# Antibody Fv design against the endoribonuclease MazF

This site on MazF from Macrococcus posed a mixed chemical problem: lysines and acidic residues lay close together around exposed hydrophobic side chains. A binder had to cover the nonpolar surface without burying charges that lacked a partner.

Target sequence: MVEQGTIIKLDLNPTKGKEQAGYRPALVISNKDFNEFTNLVILCPISTTSNSFPLHINLEDNLFTKGKVLCQHPKTIDLNTREYKTIEKVSDEFLNKICTIVSACILPINQ

Starting Fv: VH: QVQLQQSGPELVRPGVSVKISCKGSGYTSNTDLLHWVKQSHAESLEWIGVILLDDGETNYNQKFKDKATMTVDISSSTAYLELARLTSEDSAIYYCARDDDDTLAAAYWGQGTLVTVSS VL: DIVMTQTPKFLLVSAGDKVTITCKASQSIDSRLTWYQQKPGQSPKLLIYYASDRYAGVPDRFTGSGYGTDFTFTISTVQAEDLAVYFCQQNYRIPLTFGGGTKVEIK

The two are predicted to dock like this:
Amino acid sequence: MVEQGTIIKLDLNPTKGKEQAGYRPALVISNKDFNEFTNLVILCPISTTSNSFPLHINLEDNLFTKGKVLCQHPKTIDLNTREYKTIEKVSDEFLNKICTIVSACILPINQ
Amino acid sequence: QVQLQQSGPELVRPGVSVKISCKGSGYTSNTDLLHWVKQSHAESLEWIGVILLDDGETNYNQKFKDKATMTVDISSSTAYLELARLTSEDSAIYYCARDDDDTLAAAYWGQGTLVTVSS
Amino acid sequence: DIVMTQTPKFLLVSAGDKVTITCKASQSIDSRLTWYQQKPGQSPKLLIYYASDRYAGVPDRFTGSGYGTDFTFTISTVQAEDLAVYFCQQNYRIPLTFGGGTKVEIK
């Protein structure tokens, strides 16, 4: 079972045609309870794009994986129907940062 | 049931290169990472680096960057470690090891390859 | 690089004794700490991952604990077959690094 905070490689739906036909990295952000209850995961893609955007968060230094987490692009995936590879786990601090940013995109605006 | 089989022992002279192989079988794991580890003596383990078996992407310990070259034959899932310009300090047992995706820690180890550099 | 300081370097114990080994990281590694056992003439064997989780088939007498920088590995009642060198390893950042090992001998 893939845990929250794991970077995996998988073929995310080819949204750009033939730009990348193979695996792309993604960060699993959904928690254990969601994953077990639904048999799904929620993940954010990781990209090496050079554009600057507030929701593109650089990965930590000295990981195997390089790039930025695309916090505006969470996706729900059934890993039981996909080919994927597990790579590594990010730090607890980084995971909390990403989850906070993604949650801020959906929580109601404070009054 | 995962098995990693390494090539046999090497006895070489200083200054030459050696190439060690590691071939895996029996996988049901979703991990692609293969590590190389040097054991100079019973209480000294050093991580050389990791290679991804699907595309050959590598990450080296900088200490070994100019000594070691990791490659993979993707079609056979066979990994190679080449050690260049050998000295007596390179005499060691070299292990390949693979992660289990449930642990993200090296659960499967080859039997080790003894490299002896004699003057 | 993250330095893993493992103590003690050597233990001579009797069967049935409790063995305690500590591993200290030079910076926080969360729970990304692995324990290996290496018996004479064998490859390392995974015992504990994520600081405290036993790998499949590992007996209950082997336990691990810790978070951050200070980690402990325990053999509750050591058996003659536990004669080995034990290593900690951090799996948190490149380069991955090992502790200096603890040789456990049974009298």
């Amino acid at each position: 079972m893939v845990e929250q905070g794991t970077i995996i490689k998988l073929d995310l739906n080819p949204t750009k045609g033939k730009e990348q036909a193979g695996y792309r990295p993604a960060l699993v952000i959904s928690n254990k309870d969601f994953n077990e209850f639904t048999n799904l995961v929620i993940l954010c893609p990781i990209s090496t794009t050079s554009n600057s955007f507030p929701l593109h968060i650089n990965l930590e230094d000295n990981l195997f994986t390089k790039g930025k987490v695309l916090c505006q692009h969470p996706k729900t995936i059934d890993l039981n129907t996909r080919e994927y590879k597990t790579i590594e786990k990010v730090s607890d601090e980084f995971l909390n940062k990403i989850c906070t940013i993604v949650s801020a995109c959906i929580l109601p605006i404070n009054q | 049931q995962v098995q990693l089989q390494q090539s046999g022992p090497e006895l070489v002279r200083p200054g030459v290169s050696v190439k060690i192989s590691c071939k895996g079988s029996g996988y049901t794991s979703n991990t692609d990472l293969l590590h190389w580890v040097k054991q100079s003596h019973a209480e000294s383990l050093e991580w050389i680096g990791v290679i991804l078996l699907d595309d050959g992407e590598t990450n080296y310990n900088q200490k070994f960057k100019d000594k070691a070259t990791m490659t993979v034959d993707i079609s056979s899932s066979t990994a190679y470690l080449e050690l260049a310009r050998l000295t007596s300090e390179d005499s060691a047992i070299y292990y390949c090891a693979r992660d289990d995706d449930d642990t993200l820690a090296a659960a499967y180890w080859g039997q080790g390859t003894l490299v002896t550099v004699s003057s | 690089d993250i330095v893993m300081t493992q103590t003690p370097k050597f233990l001579l114990v009797s069967a049935g004794d409790k063995v305690t080994i500590t591993c200290k990281a030079s910076q926080s590694i969360d729970s990304r700490l692995t324990w290996y056992q290496q018996k004479p003439g064998q490859s390392p064997k995974l015992l504990i991952y994520y600081a405290s989780d036993r790998y499949a088939g590992v007996p209950d007498r082997f336990t691990g604990s810790g978070y951050g920088t200070d980690f402990t590995f325990t053999i509750s009642t050591v058996q003659a077959e536990d004669l080995a060198v034990y290593f900690c390893q951090q799996n948190y950042r490149i380069p991955l690094t090992f502790g200096g090992g603890t040789k456990v001998e049974i009298k």

All structures and binding outcomes here were predictions, with no laboratory measurements behind them. Numbering was sequential along each chain, not by an antibody convention. Each variant was made from, and compared with, the baseline, meaning the best design up to that point.

Step 1. Phenylalanine in place of heavy-chain Asn30, valine in place of heavy-chain Asp32, histidine in place of light-chain Arg93 and glutamine in place of light-chain Ile94 were predicted to impair binding severely. No reliable pose emerged. Asn30 had hydrogen-bonded to target Tyr84, Arg93 had paired with target Glu60, and Ile94 had rested against target Leu63 and Phe64, so several anchors were probably disturbed together.

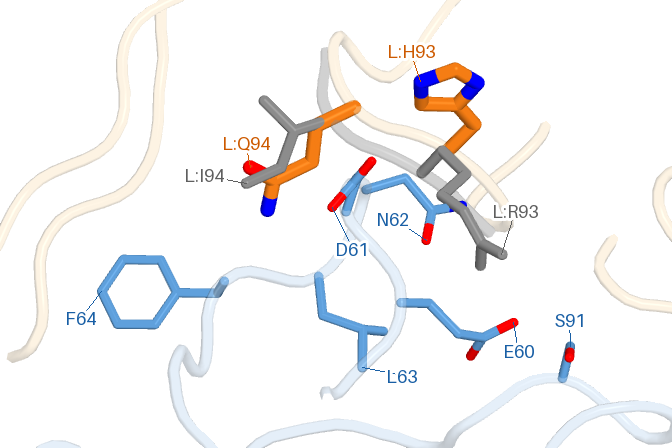
Light-chain His93 and Gln94 near target Glu60 to Phe64, with old side chains gray, new ones orange and target residues blue. Only one of the repeated predictions is pictured each time, with dashes for its possible hydrogen bonds; the text follows the consensus of the predictions, so the two can differ.

Step 2. With phenylalanine in place of light-chain Tyr92 and leucine in place of light-chain Ile94, the modelled interaction got stronger. In CDR-L3, Phe92 still touched target Ser91, while Leu94 kept the backbone hydrogen bond to target Asn62 and the packing on Leu63 and Phe64. Heavy-chain Asp32 gained a salt bridge to target Lys85, and heavy-chain Thr31 bonded to the target Thr86 backbone. Subtle reshaping may have seated the Fv better. Both substitutions entered the baseline.

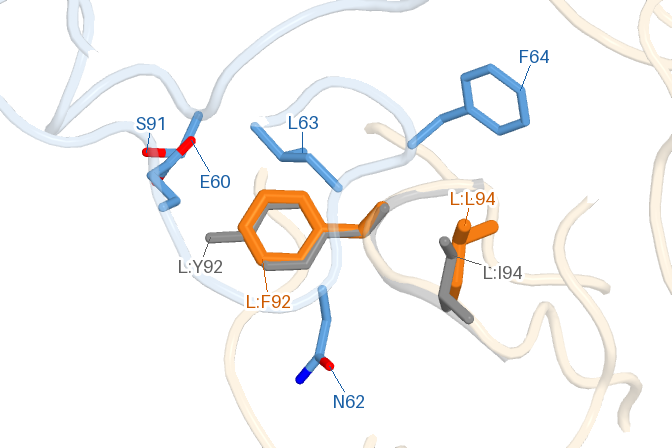
Light-chain Phe92 and Leu94 with target Asn62, Leu63, Phe64 and Ser91.

Step 3. Proline in place of heavy-chain Asp102, phenylalanine in place of heavy-chain Leu104, glutamate in place of light-chain Asp30 and isoleucine in place of light-chain Arg32 gave a variant expected to be a weaker binder. Phe104 additionally reached target Ile87, and Glu30 the target Glu93 backbone. However, Pro102 and Ile32 made no lasting contact, and heavy-chain Thr31 lost its bond to target Thr86. The baseline stood.

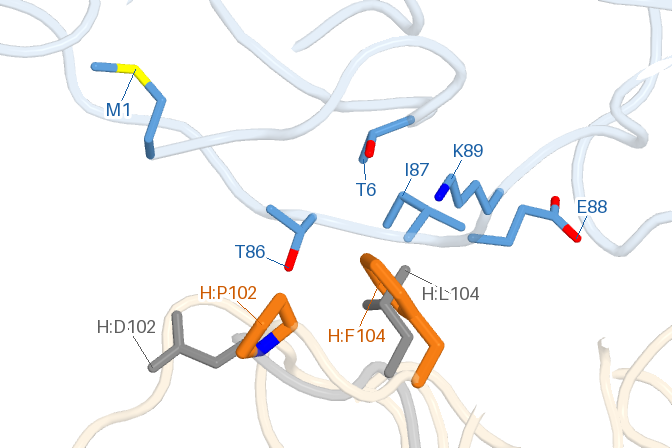
Heavy-chain Phe104 and Pro102 with target Met1 and Thr86 to Lys89.

Step 4. Lysine in place of light-chain Phe92 was predicted to destabilize the complex greatly and was dropped. The ring had lain against target Ser91, which lysine only grazed, and neighbouring light-chain Arg93 lost its salt bridge to target Glu60. The ring may have helped hold the loop in position.

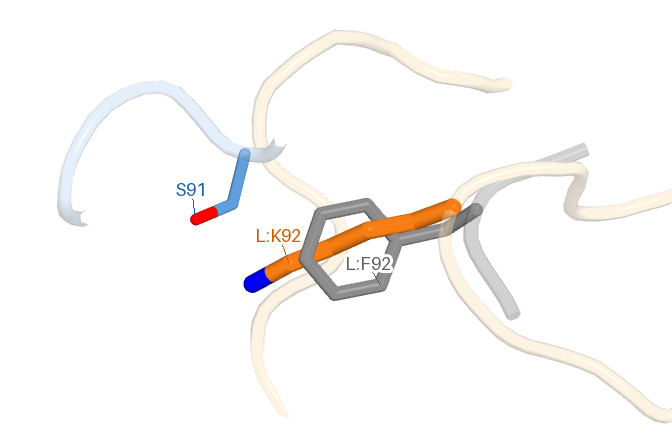
Light-chain Lys92 beside target Ser91.

Step 5. Tyrosine in place of heavy-chain Asp32, phenylalanine in place of heavy-chain Leu104 and tryptophan in place of both light-chain Asp30 and Arg32 made the modelled interaction far weaker. The variant could not be placed reliably. Tyrosine lacked the charge that had paired with target Lys85, and the added rings may have crowded the interface.

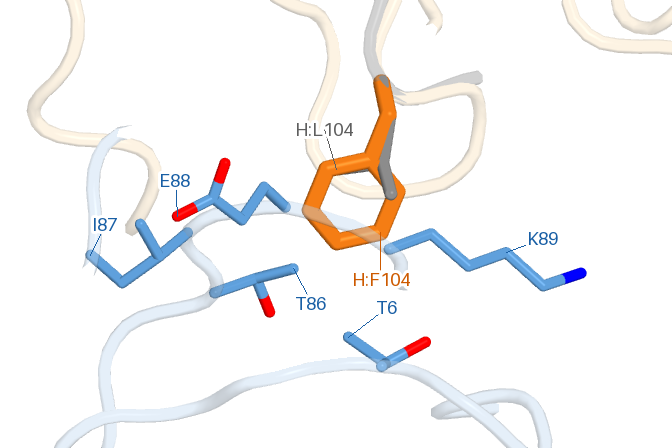
Heavy-chain Phe104, overlaid on the baseline pose, near target Thr86 to Lys89.

Step 6. Isoleucine in place of heavy-chain Leu52, glutamine in place of light-chain Arg32 and tyrosine in place of both light-chain Phe92 and Leu94 were predicted to impair binding sharply. The pose became uncertain. Tyr92 had been tolerated at the start, so suspicion fell on the others, including the bulky Tyr94 where leucine had met target Leu63 and Phe64.

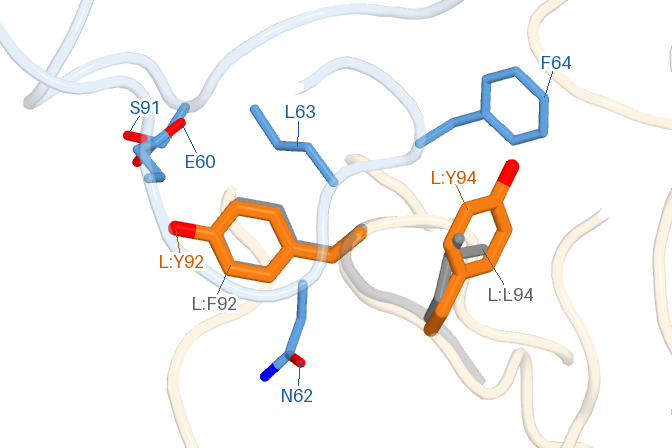
Light-chain Tyr92 and Tyr94, overlaid on the baseline pose, near target Leu63, Phe64 and Ser91.

Step 7. Valine in place of heavy-chain Asp54 left predicted binding about the same. Valine leaned on target Lys85, which aspartate had only brushed, but heavy-chain Thr31 and Leu104 lost contact with target Thr86. Gains and losses apparently cancelled, and Asp54 stayed.

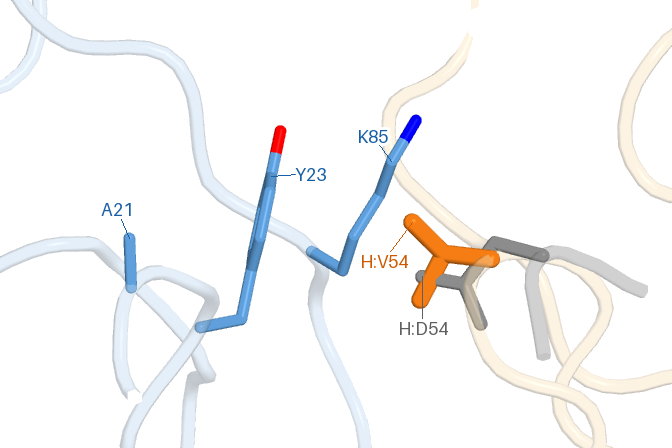
Heavy-chain Val54 with target Ala21, Tyr23 and Lys85.

Step 8. Valine in place of light-chain Tyr50 made no appreciable difference to the modelled interaction. Tyrosine had scarcely reached target Glu3 and Lys89, and valine held neither, suggesting that this CDR-L2 position contributed little. The baseline was unchanged.

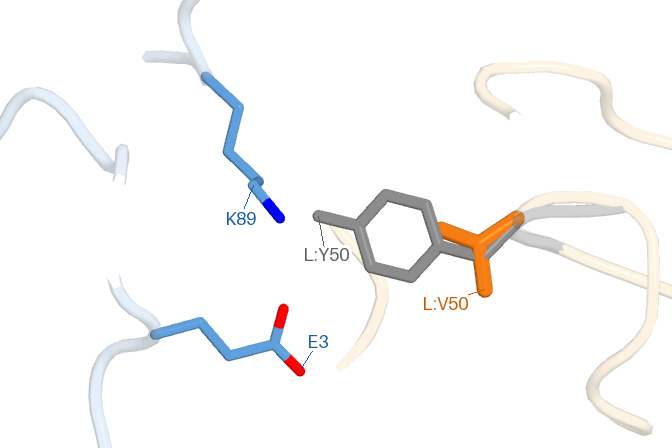
Light-chain Val50 with target Glu3 and Lys89.

Step 9. Glutamate in place of heavy-chain Asp32 and isoleucine in place of heavy-chain Leu52 were predicted to destabilize the complex. Glu32 preserved the salt bridge to target Lys85, while Ile52 kept target Phe64 but lost Ile87. That modest difference did not clearly explain the result, and neither substitution was kept.

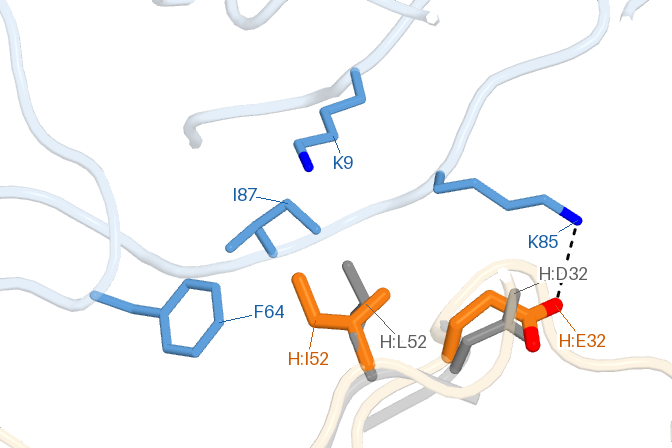
Heavy-chain Glu32 and Ile52 with target Lys9, Phe64, Lys85 and Ile87.

Step 10. With serine in place of heavy-chain Thr31 and methionine in place of heavy-chain Val50, the Fv was expected to be a weaker binder. Serine failed to maintain threonine's hydrogen bond to the target Thr86 backbone, while methionine touched target Phe64 as valine had. The missing bond was a plausible cause, and the pair was discarded.

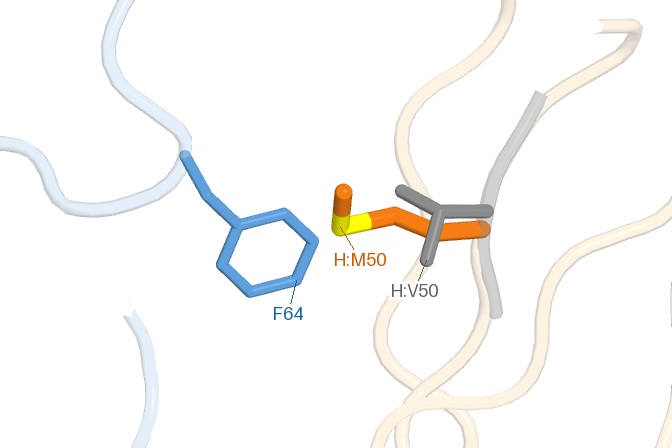
Heavy-chain Met50 beside target Phe64.

Step 11. Isoleucine in place of heavy-chain Asn30, phenylalanine in place of both heavy-chain Leu33 and light-chain Leu94, and aspartate in place of light-chain Tyr50 weakened the modelled interaction. Both new rings contacted target Phe64, but Ile30 gave up the bonds to target Tyr84 and Thr86, and Asp50 brought a negative charge near target Glu3. These costs probably outweighed the packing, and the baseline held.

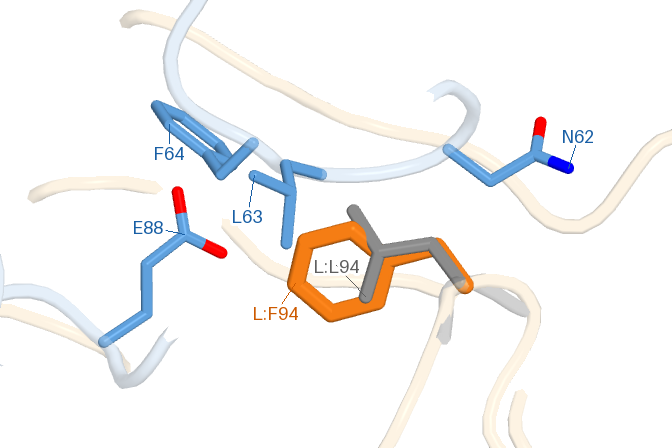
Light-chain Phe94 with target Asn62, Leu63 and Phe64.

Step 12. Arginine in place of light-chain Asp30 was predicted to impair binding drastically. No dependable pose remained. Reversing the charge might have seemed attractive, since Asp30 sat near target Asp92, but it had also hydrogen-bonded to that residue's backbone. Arginine may have been too long, or unable to accept that bond. Asp30 stayed.

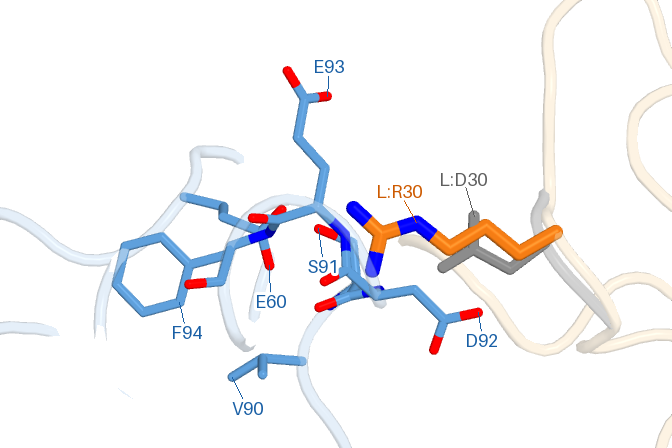
Light-chain Arg30, overlaid on the baseline pose, near target Ser91, Asp92 and Glu93.

Step 13. Asparagine in place of heavy-chain Thr31 was predicted to improve binding. Threonine had bonded only to the backbone of target Thr86, whereas the amide, both a donor and an acceptor, engaged its side chain too. Heavy-chain Asp54 also paired with target Lys9, although heavy-chain Asn30 released target Tyr84. Fuller bonding to the strand probably explained the gain, and Asn31 joined the baseline.

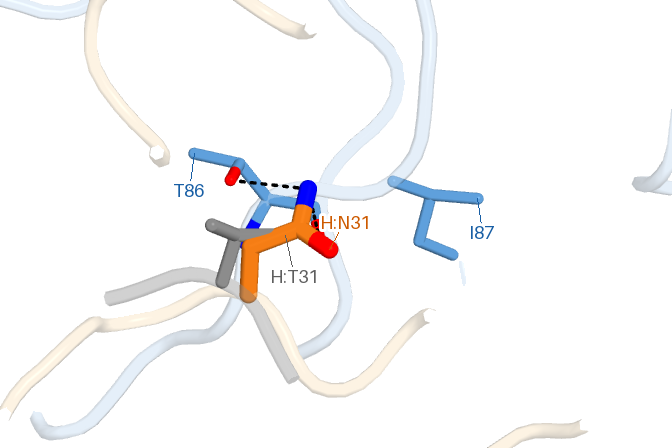
Heavy-chain Asn31 with target Thr86 and Ile87.

Step 14. Phenylalanine in place of both heavy-chain Leu52 and Asn59, lysine in place of light-chain Arg93 and aspartate in place of light-chain Leu94 yielded what was expected to be a much weaker binder. Its placement was unreliable. Leu52, Asn59 and Leu94 had all bordered target Phe64, where extra bulk and a charge replacing leucine may have fitted poorly.

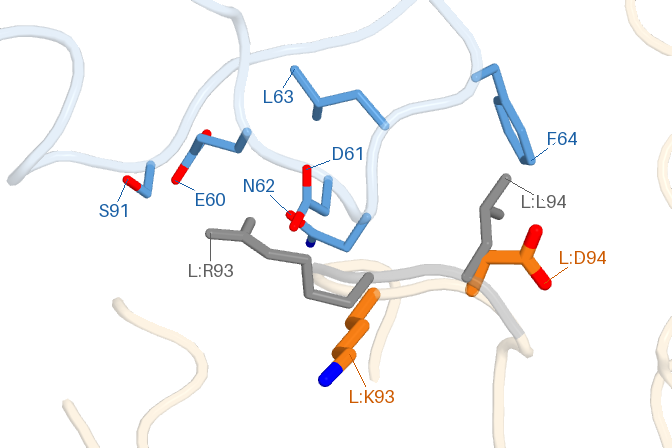
Light-chain Lys93 and Asp94 with target Glu60 to Phe64.

Step 15. Valine in place of both heavy-chain Leu52 and light-chain Leu94, serine in place of heavy-chain Asp101 and asparagine in place of light-chain Asp30 were predicted to destabilize the complex markedly. Val52, Ser101 and Asn30 retained their predecessors' partners, but the shorter Val94 no longer reached target Leu63 or Phe64. Heavy-chain Asp54 also lost target Lys9. These losses likely contributed, and nothing was carried forward.

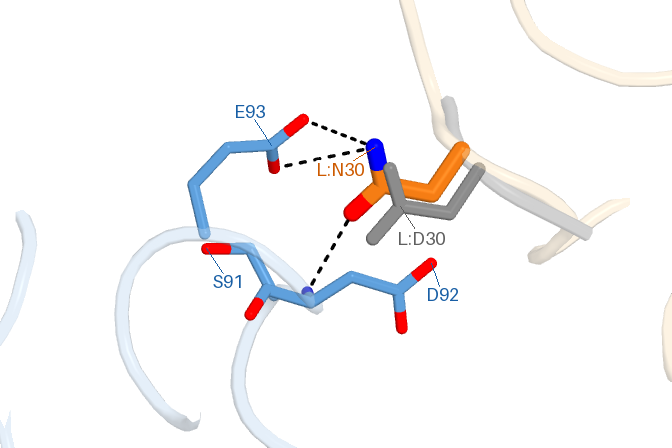
Light-chain Asn30 with target Ser91, Asp92 and Glu93.

Step 16. With asparagine in place of heavy-chain Asp32, tryptophan in place of heavy-chain Val50, glutamate in place of light-chain Asp30 and tyrosine in place of light-chain Phe92, the modelled interaction got much weaker. No trustworthy pose was found. Neutral Asn32 could not form the salt bridge to target Lys85, and tryptophan may have overfilled the space beside target Phe64.

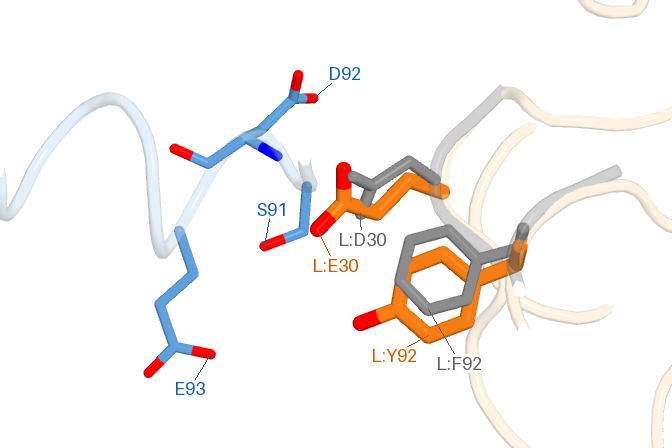
Light-chain Glu30 and Tyr92, overlaid on the baseline pose, near target Ser91 to Glu93.

Step 17. Aspartate in place of heavy-chain Leu52 left predicted binding essentially unchanged. It still touched target Phe64 and added a salt bridge to target Lys9, while heavy-chain Asn31 bonded to the target Ile87 backbone. The cost of stripping water from a carboxylate may have offset these gains. Leu52 stayed.

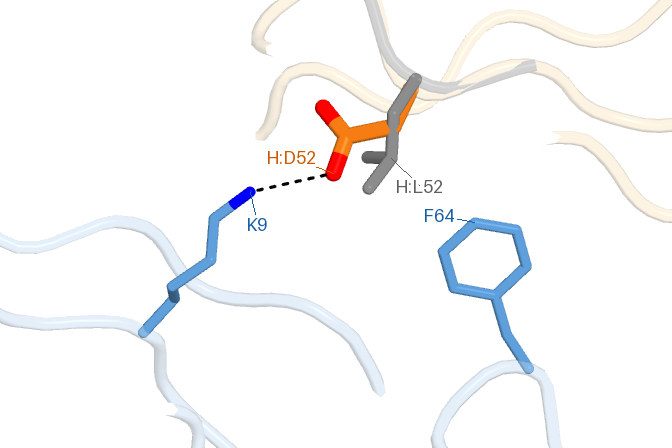
Heavy-chain Asp52 with target Lys9 and Phe64.

Step 18. Aspartate in place of both heavy-chain Leu52 and light-chain Ser31, glutamate in place of heavy-chain Asp101 and histidine in place of light-chain Leu96 were predicted to stabilize the complex. Asp52 again paired with target Lys9, and Glu101 hydrogen-bonded through its backbone to target Thr86, which Asp101 had merely touched. Asp31 and His96, like their predecessors, made no persistent target contact. Since Asp52 alone had made no difference, the gain apparently needed at least one of the others. All four were kept.

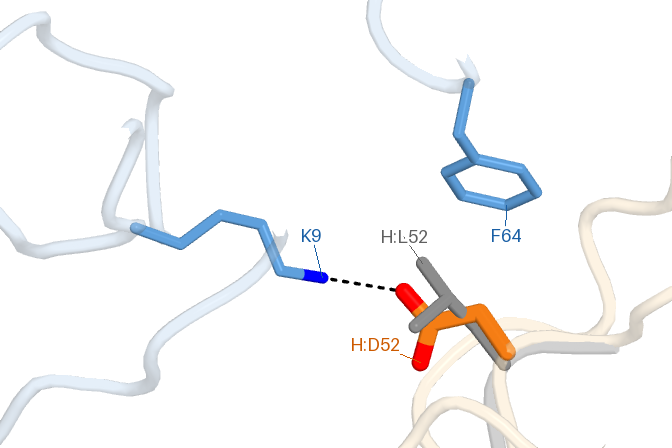
Heavy-chain Asp52 alongside target Lys9 and Phe64.

The step 18 design was the best overall. It had a confidently modelled interface and was expected to be a far stronger binder than the starting Fv.

Final Fv: VH: QVQLQQSGPELVRPGVSVKISCKGSGYTSNNDLLHWVKQSHAESLEWIGVIDLDDGETNYNQKFKDKATMTVDISSSTAYLELARLTSEDSAIYYCARDDEDTLAAAYWGQGTLVTVSS VL: DIVMTQTPKFLLVSAGDKVTITCKASQSIDDRLTWYQQKPGQSPKLLIYYASDRYAGVPDRFTGSGYGTDFTFTISTVQAEDLAVYFCQQNFRLPHTFGGGTKVEIK

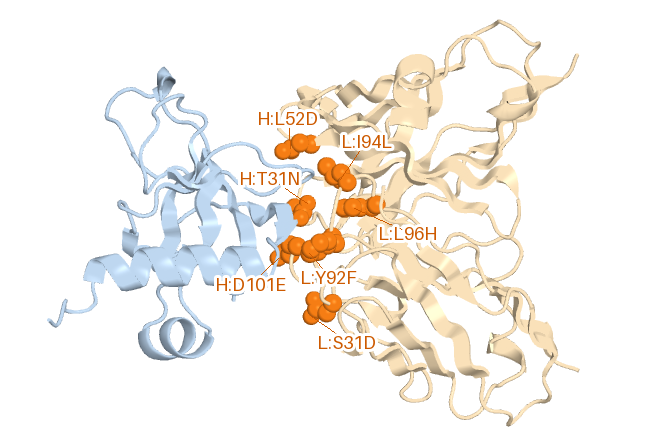
The final complex, with the target pale blue, the binder pale orange and side chains changed from the start as orange spheres.

The predictions favored moderately sized side chains around target Leu63 and Phe64, with leucine at light-chain 94 and heavy-chain Leu33 and Val50 alongside. Along the target's Tyr84 to Ile87 strand they favored hydrogen-bonding amides at heavy-chain 30 and 31, most clearly Asn31. Charges in the best model had specific partners: heavy-chain Asp32 met target Lys85, heavy-chain Asp52, Asp54 and Asp55 met target Lys9, and light-chain Arg93 and Arg32 met target Glu60 and Asp92, respectively. Near target Ser91 and Asp92, the models preferred a ring at light-chain 92 and aspartate at light-chain 30.

The clearest things to avoid were lysine at light-chain 92 and arginine at light-chain 30. Larger side chains around target Phe64, a shorter or polar residue at light-chain 94 and loss of charge at heavy-chain 32 also accompanied weaker predicted binding, though only in combination with other substitutions.